Recognition of a FAM136A-like protein by a nanobody

The site on Protein FAM136A-like, from Mesangiospermae, posed a problem of mixed chemistry. Its helices and an adjoining loop set aromatic and aliphatic side chains among amides, hydroxyls and acids, so a binder had to cover oily surface without leaving polar groups unpaired.

Target sequence: MDHFAAAEEQLASQRLRQKLEEVNAAAQTNLAPVQDHVNYTLQKAYFKCAYECFDRSRRQDEITNCVENCSIPLSNVQQTFENEMAQFQVSYPVFM

Starting nanobody: EVQLVESGGGVVQPGGSLRLSCAASGFPLILHIAYWYRQAAGIERELIASIFSKGNIKYVDSVKGRFTISRDNSENTMYLQMNSLRAEDTGLYYCASLDMFDSFRPNGPIYWGQGTLVTVSS

Predicted starting complex, target first:
Amino acid sequence: MDHFAAAEEQLASQRLRQKLEEVNAAAQTNLAPVQDHVNYTLQKAYFKCAYECFDRSRRQDEITNCVENCSIPLSNVQQTFENEMAQFQVSYPVFM
Amino acid sequence: EVQLVESGGGVVQPGGSLRLSCAASGFPLILHIAYWYRQAAGIERELIASIFSKGNIKYVDSVKGRFTISRDNSENTMYLQMNSLRAEDTGLYYCASLDMFDSFRPNGPIYWGQGTLVTVSS
Repeated sequence: MDHFAAAEEQLASQRLRQKLEEVNAAAQTNLAPVQDHVNYTLQKAYFKCAYECFDRSRRQDEITNCVENCSIPLSNVQQTFENEMAQFQVSYPVFM
Repeated sequence: EVQLVESGGGVVQPGGSLRLSCAASGFPLILHIAYWYRQAAGIERELIASIFSKGNIKYVDSVKGRFTISRDNSENTMYLQMNSLRAEDTGLYYCASLDMFDSFRPNGPIYWGQGTLVTVSS
């Protein structure tokens, strides 16, 4: 009798895990187009900023520093994104 | 080919200092988020520091004020200056990097170095 009760609990636990995996997979599939669009938009903005850093009147170290600054808006967007995703218990390595 | 190579590990007394280097090849490090991890024996890897940009540097509490991460994009190299070292800082130190445009993807590929050993003992 305890064997049937334990088996029923194991089946219910397995079904719950499977449902959670299905929800997670569906969420990732639905988010992929948004992530692709965000990635395209941010790349285009970064390289436009970096392109405008190049000026014949600037020294090489001034250009390098200018290009480094082009990532600051991207890092601010990523920090905001990480804070929002933490509410759904999704971890990213960018922020601790 | 993409590589990260750590160097600068060694044996140091408590209170001492070490500077670790992570040389990147095959990609410009300025386009990546760079990380330092450490692993003590029998424990999982721990993220200890990250640098996204000069305005976005983060540390775990146990190393704040003692460790400094920095990046030299002209040498394509990242550094970790470790001061006031303690026995609990002993471990294998890894650099890692992630293309900053993959940072919005939960499974973005992280590149890893081979590790450099730091031993703090009296």

All complexes were predicted, and effects on binding were judged from those models rather than measured. Residues are numbered sequentially along each chain, not by an antibody scheme. Each mutant was made from, and compared with, the best design so far, called the template.

For this binder, K54→N was predicted to hinder binding. The CDR2 lysine had hydrogen-bonded to target N65. Asparagine is shorter and uncharged, but the mutant could not be placed reliably, which left the cause open.

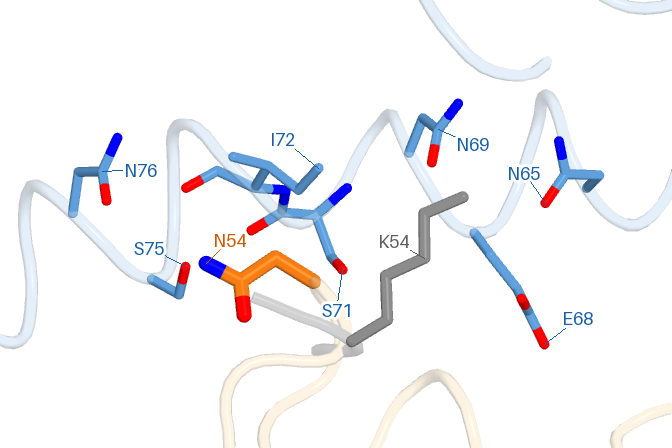
K54→N overlaid on the template pose near target N65 and E68, with the old side chain gray, the new one orange and target residues blue. In every panel, a dashed line is a polar contact in that particular model; the text follows the consensus of the predictions, so the two can differ.

The predicted outcome of R105→L, in CDR3, was no change in affinity. Arginine had formed a salt bridge with target D36, whereas leucine only grazed target Q35. New contacts from binder K58 to target E82 and binder P106 to target Q28 may have compensated. The template was kept.

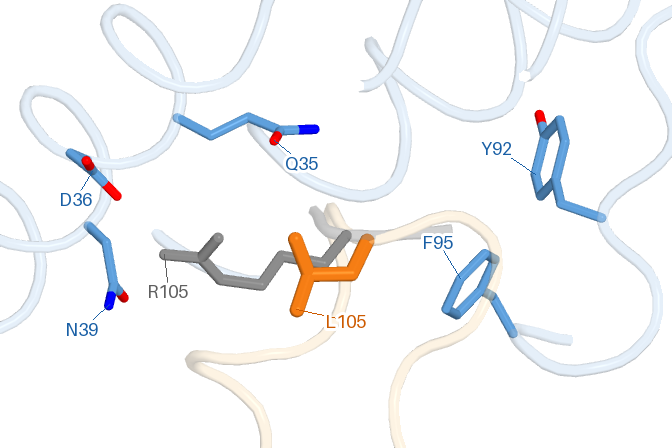
R105→L beside target Q35, D36 and N39.

As for M100→Q, the nanobody was expected to bind about as well as before. The CDR3 methionine had rested against target Y46, S71 and L74; glutamine kept L74 and hydrogen-bonded to S71 as the pose shifted. Polar bonding apparently offset lost packing, and the template stood.

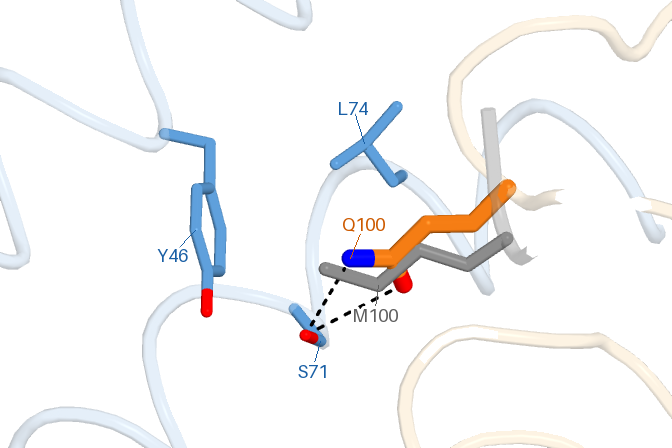
M100→Q among target Y46, S71 and L74.

Computed against the template, R105→Y was positive for binding. Tyrosine replaced the salt bridge to target D36 with a hydrogen bond and lay against target Q35, D36 and N39. A broad ring with a polar tip probably suited this patch better than arginine or leucine had. This mutant became the template.

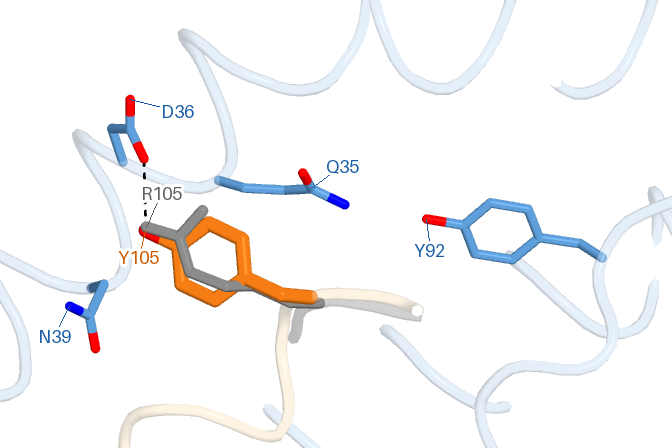
R105→Y beside target Q35, D36 and N39.

With F52→M in place, predicted binding fell. The CDR2 phenylalanine had covered target L74, S75 and Q78. A flexible thioether may be a poor substitute for a flat ring on this helix face, although no dependable model of the mutant emerged.

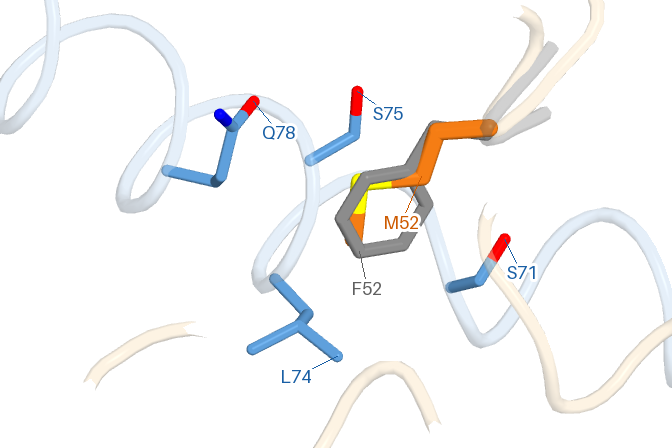
F52→M near target L74, S75 and Q78.

Against the template, K54→N/N56→T lost on predicted affinity. Binder N54 gave up the lysine's bond to target N65 for bonds to S75, N76 and Q79, while binder residue 56 moved from target S75 to Q79. Binder F52 also lost its hold on target L74 and S75, a cost that the new hydrogen bonds perhaps could not repay.

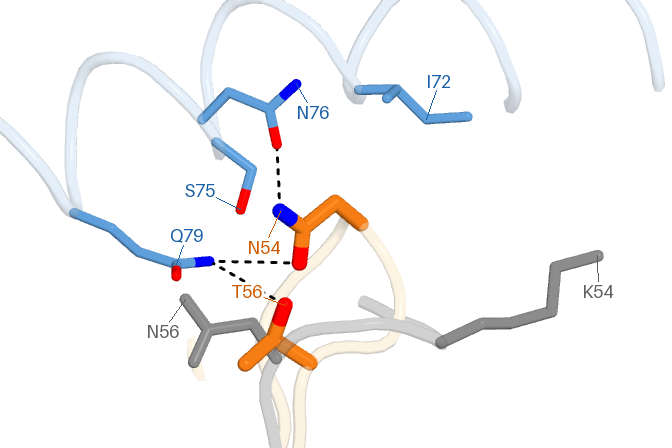
K54→N/N56→T near target I72, S75, N76 and Q79, with the template overlaid on the new pose.

The pair Y105→R/P106→I hindered binding in the models. Binder P106 had touched target Q28 and Y92; isoleucine reached target A27, L31 and M85 in a shifted pose. The arginine made only glancing contacts. Losing the tyrosine's fit probably contributed, but the share due to isoleucine was not isolated.

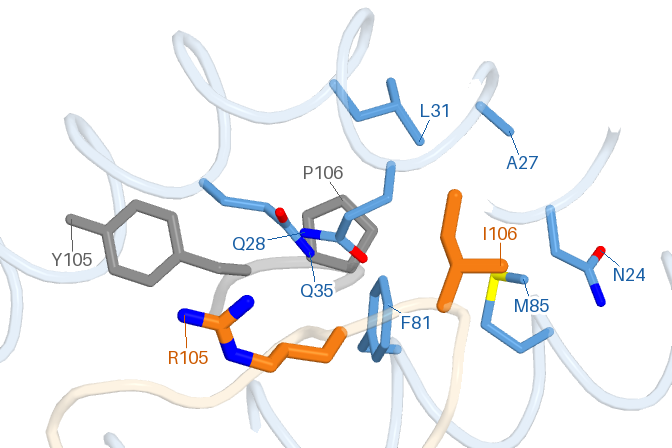
Y105→R/P106→I near target Q28, L31, Q35 and M85, with the template overlaid on the new pose.

For P106→T, the prediction was a loss of affinity. The mutant found no trustworthy placement. Proline restricts the backbone, so besides meeting target Q28 and Y92 it may have held CDR3 in a useful shape.

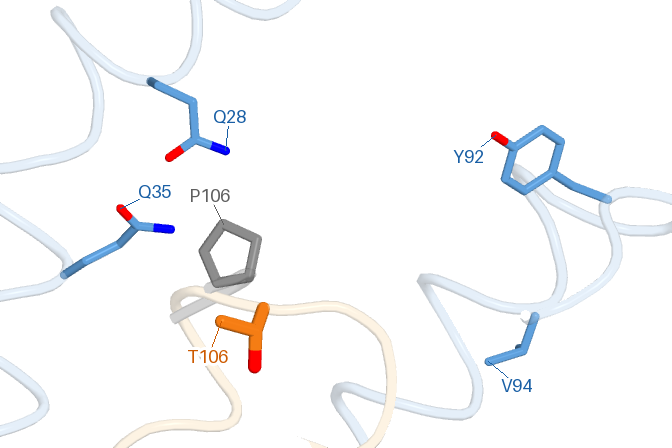
P106→T near target Q28 and Y92.

After S103→D, the nanobody was expected to bind far worse. The CDR3 serine had merely brushed target Q78, and the mutant's pose was uncertain, so contacts did not explain the size of the loss. Possibly a carboxylate was too costly to strip of water here.

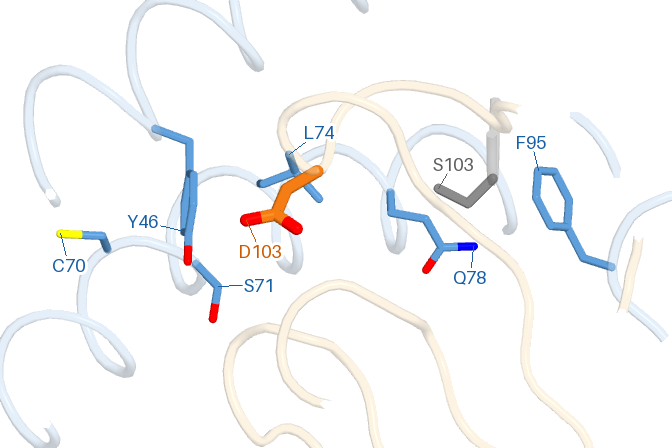
S103→D overlaid on the template pose near target L74 and Q78.

The computed effect of K58→Y was negative for binding. In the template, this CDR2 lysine hydrogen-bonded to target Q79 and paired with target E82. Tyrosine found no lasting partner, suggesting that a flexible cation better matched this acidic spot.

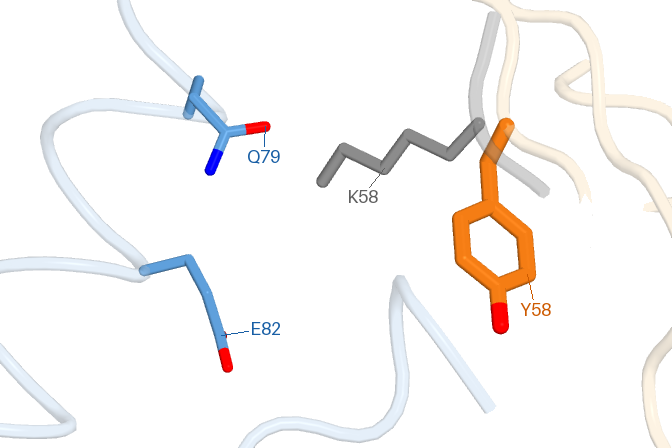
K58→Y beside target Q79 and E82.

With Y35→F/F104→L in place, predicted binding rose. In CDR1, F35 met target V94, where the template's tyrosine had lacked a stable contact. In CDR3, L104 retained the phenylalanine's contacts with target V38, L74, V77, Q78 and F81, traded L42 for N39, and made a backbone hydrogen bond to target Y92 instead of Q35. Either mutation could have improved the nonpolar fit, and both entered the template.

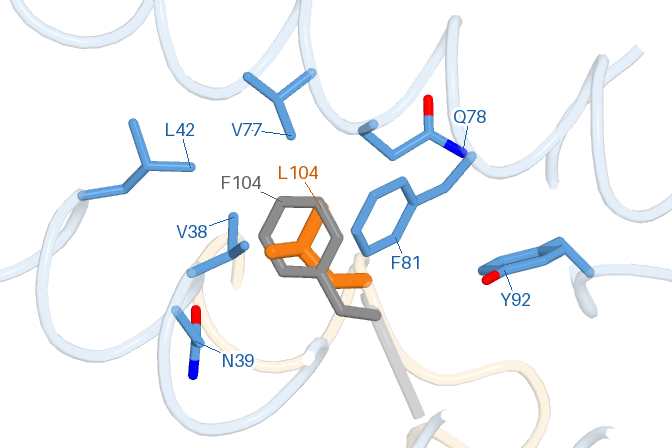
F104→L among target V38, N39, V77, F81 and Y92.

Against this template, N56→T/F101→I lost heavily on predicted affinity. Binder N56 had hydrogen-bonded to target S75, and binder F101 had nestled among target Q43, Y46, F47 and L74. Removing a ring from that aromatic cluster was a plausible cause, but the mutant had no reliable pose, and threonine 56 had also appeared in an earlier unfavorable pair.

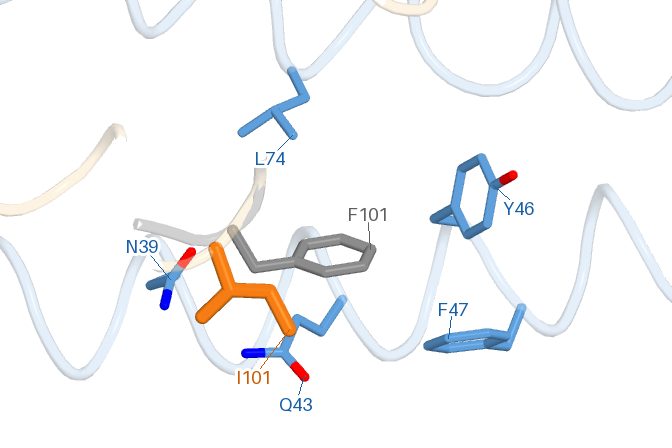
F101→I overlaid on the template pose near target Q43, Y46, F47 and L74.

The CDR3 pair L98→K/Y105→N was predicted to hinder binding. Lysine lost the leucine's faint touch on target V94. Asparagine only skimmed target Q35, giving up the tyrosine's contact with N39 and bond to D36. This again suggested value in the ring, although the lysine might also have cost something.

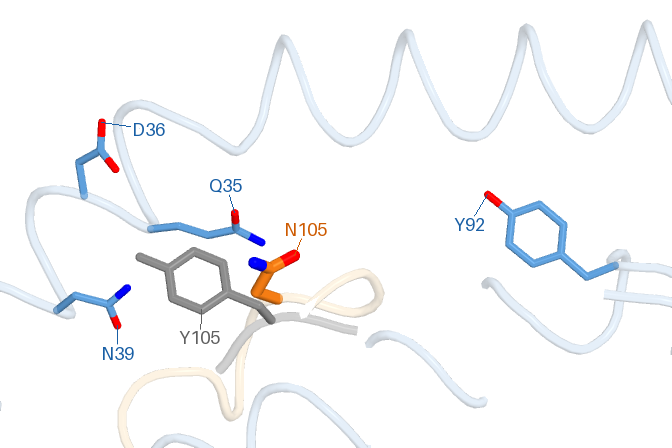
Y105→N beside target Q35, D36 and N39.

The predicted outcome of S53→N was a gain of affinity. Like serine, the CDR2 asparagine lay against target E68, but it added hydrogen bonds to target S71 and S75. Its longer amide seemed able to bridge serines one helical turn apart, and binder K54 gained a backbone bond to target E68. The mutation was carried forward.

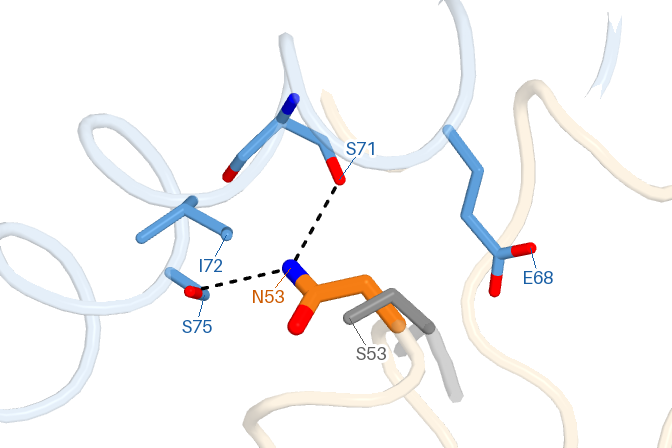
S53→N beside target E68, S71 and S75.

As for K54→E, modelled binding ended up about where it had been. Glutamate lost the bond to target N65 and brought a like charge near target E68, yet kept the backbone bond to that residue. Neither the positive charge nor the N65 bond appeared essential in this setting. The template was retained.

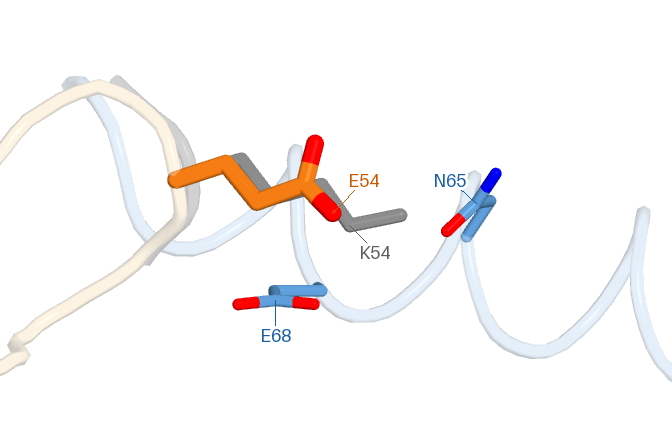
K54→E near target N65 and E68.

Computed against the template, N53→K was strongly negative for binding. No credible pose was obtained. A long cation presumably could not reproduce the amide's compact bridge between target S71 and S75, even with acidic E68 nearby.

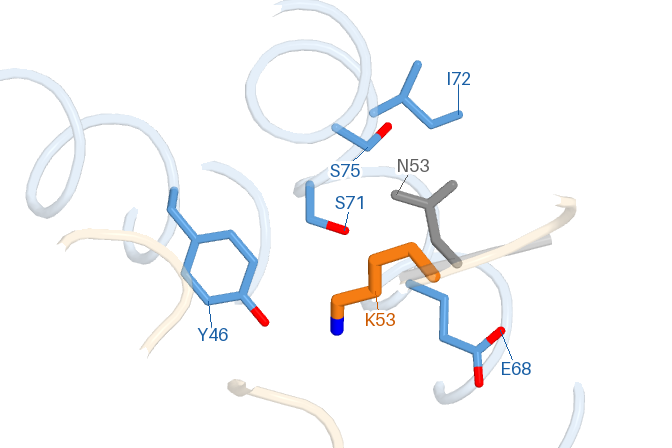
N53→K overlaid on the template pose near target E68, S71 and S75.

The best design overall carried Y35→F/S53→N/F104→L/R105→Y. It was predicted to bind far better than the starting nanobody, with moderate confidence in the modelled interface.

Final sequence: EVQLVESGGGVVQPGGSLRLSCAASGFPLILHIAFWYRQAAGIERELIASIFNKGNIKYVDSVKGRFTISRDNSENTMYLQMNSLRAEDTGLYYCASLDMFDSLYPNGPIYWGQGTLVTVSS

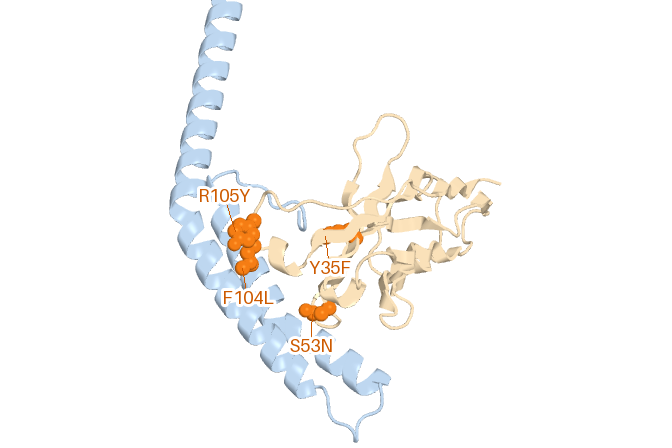
The final complex, with the target pale blue, the binder pale orange and the side chains that differ from the start as orange spheres.

The predictions favored a nonpolar CDR3 core with well-matched polar groups around it. Binder F101 met target Y46 and F47, while binder L104 sat among target V38, L74, V77 and F81; the leucine was favored together with binder F35, which lay on target V94. Nearby, the models preferred tyrosine at binder position 105, proline at 106 and a small neutral serine at 103. In CDR2 they preferred an aromatic ring at 52, a bridging amide at 53 and lysine at 58. Binder position 100 tolerated glutamine, and 54 tolerated glutamate in the final setting, though asparagine there fared worse in earlier templates. The changes most to be avoided were aspartate at 103, lysine at 53, and threonine at 56 combined with isoleucine at 101.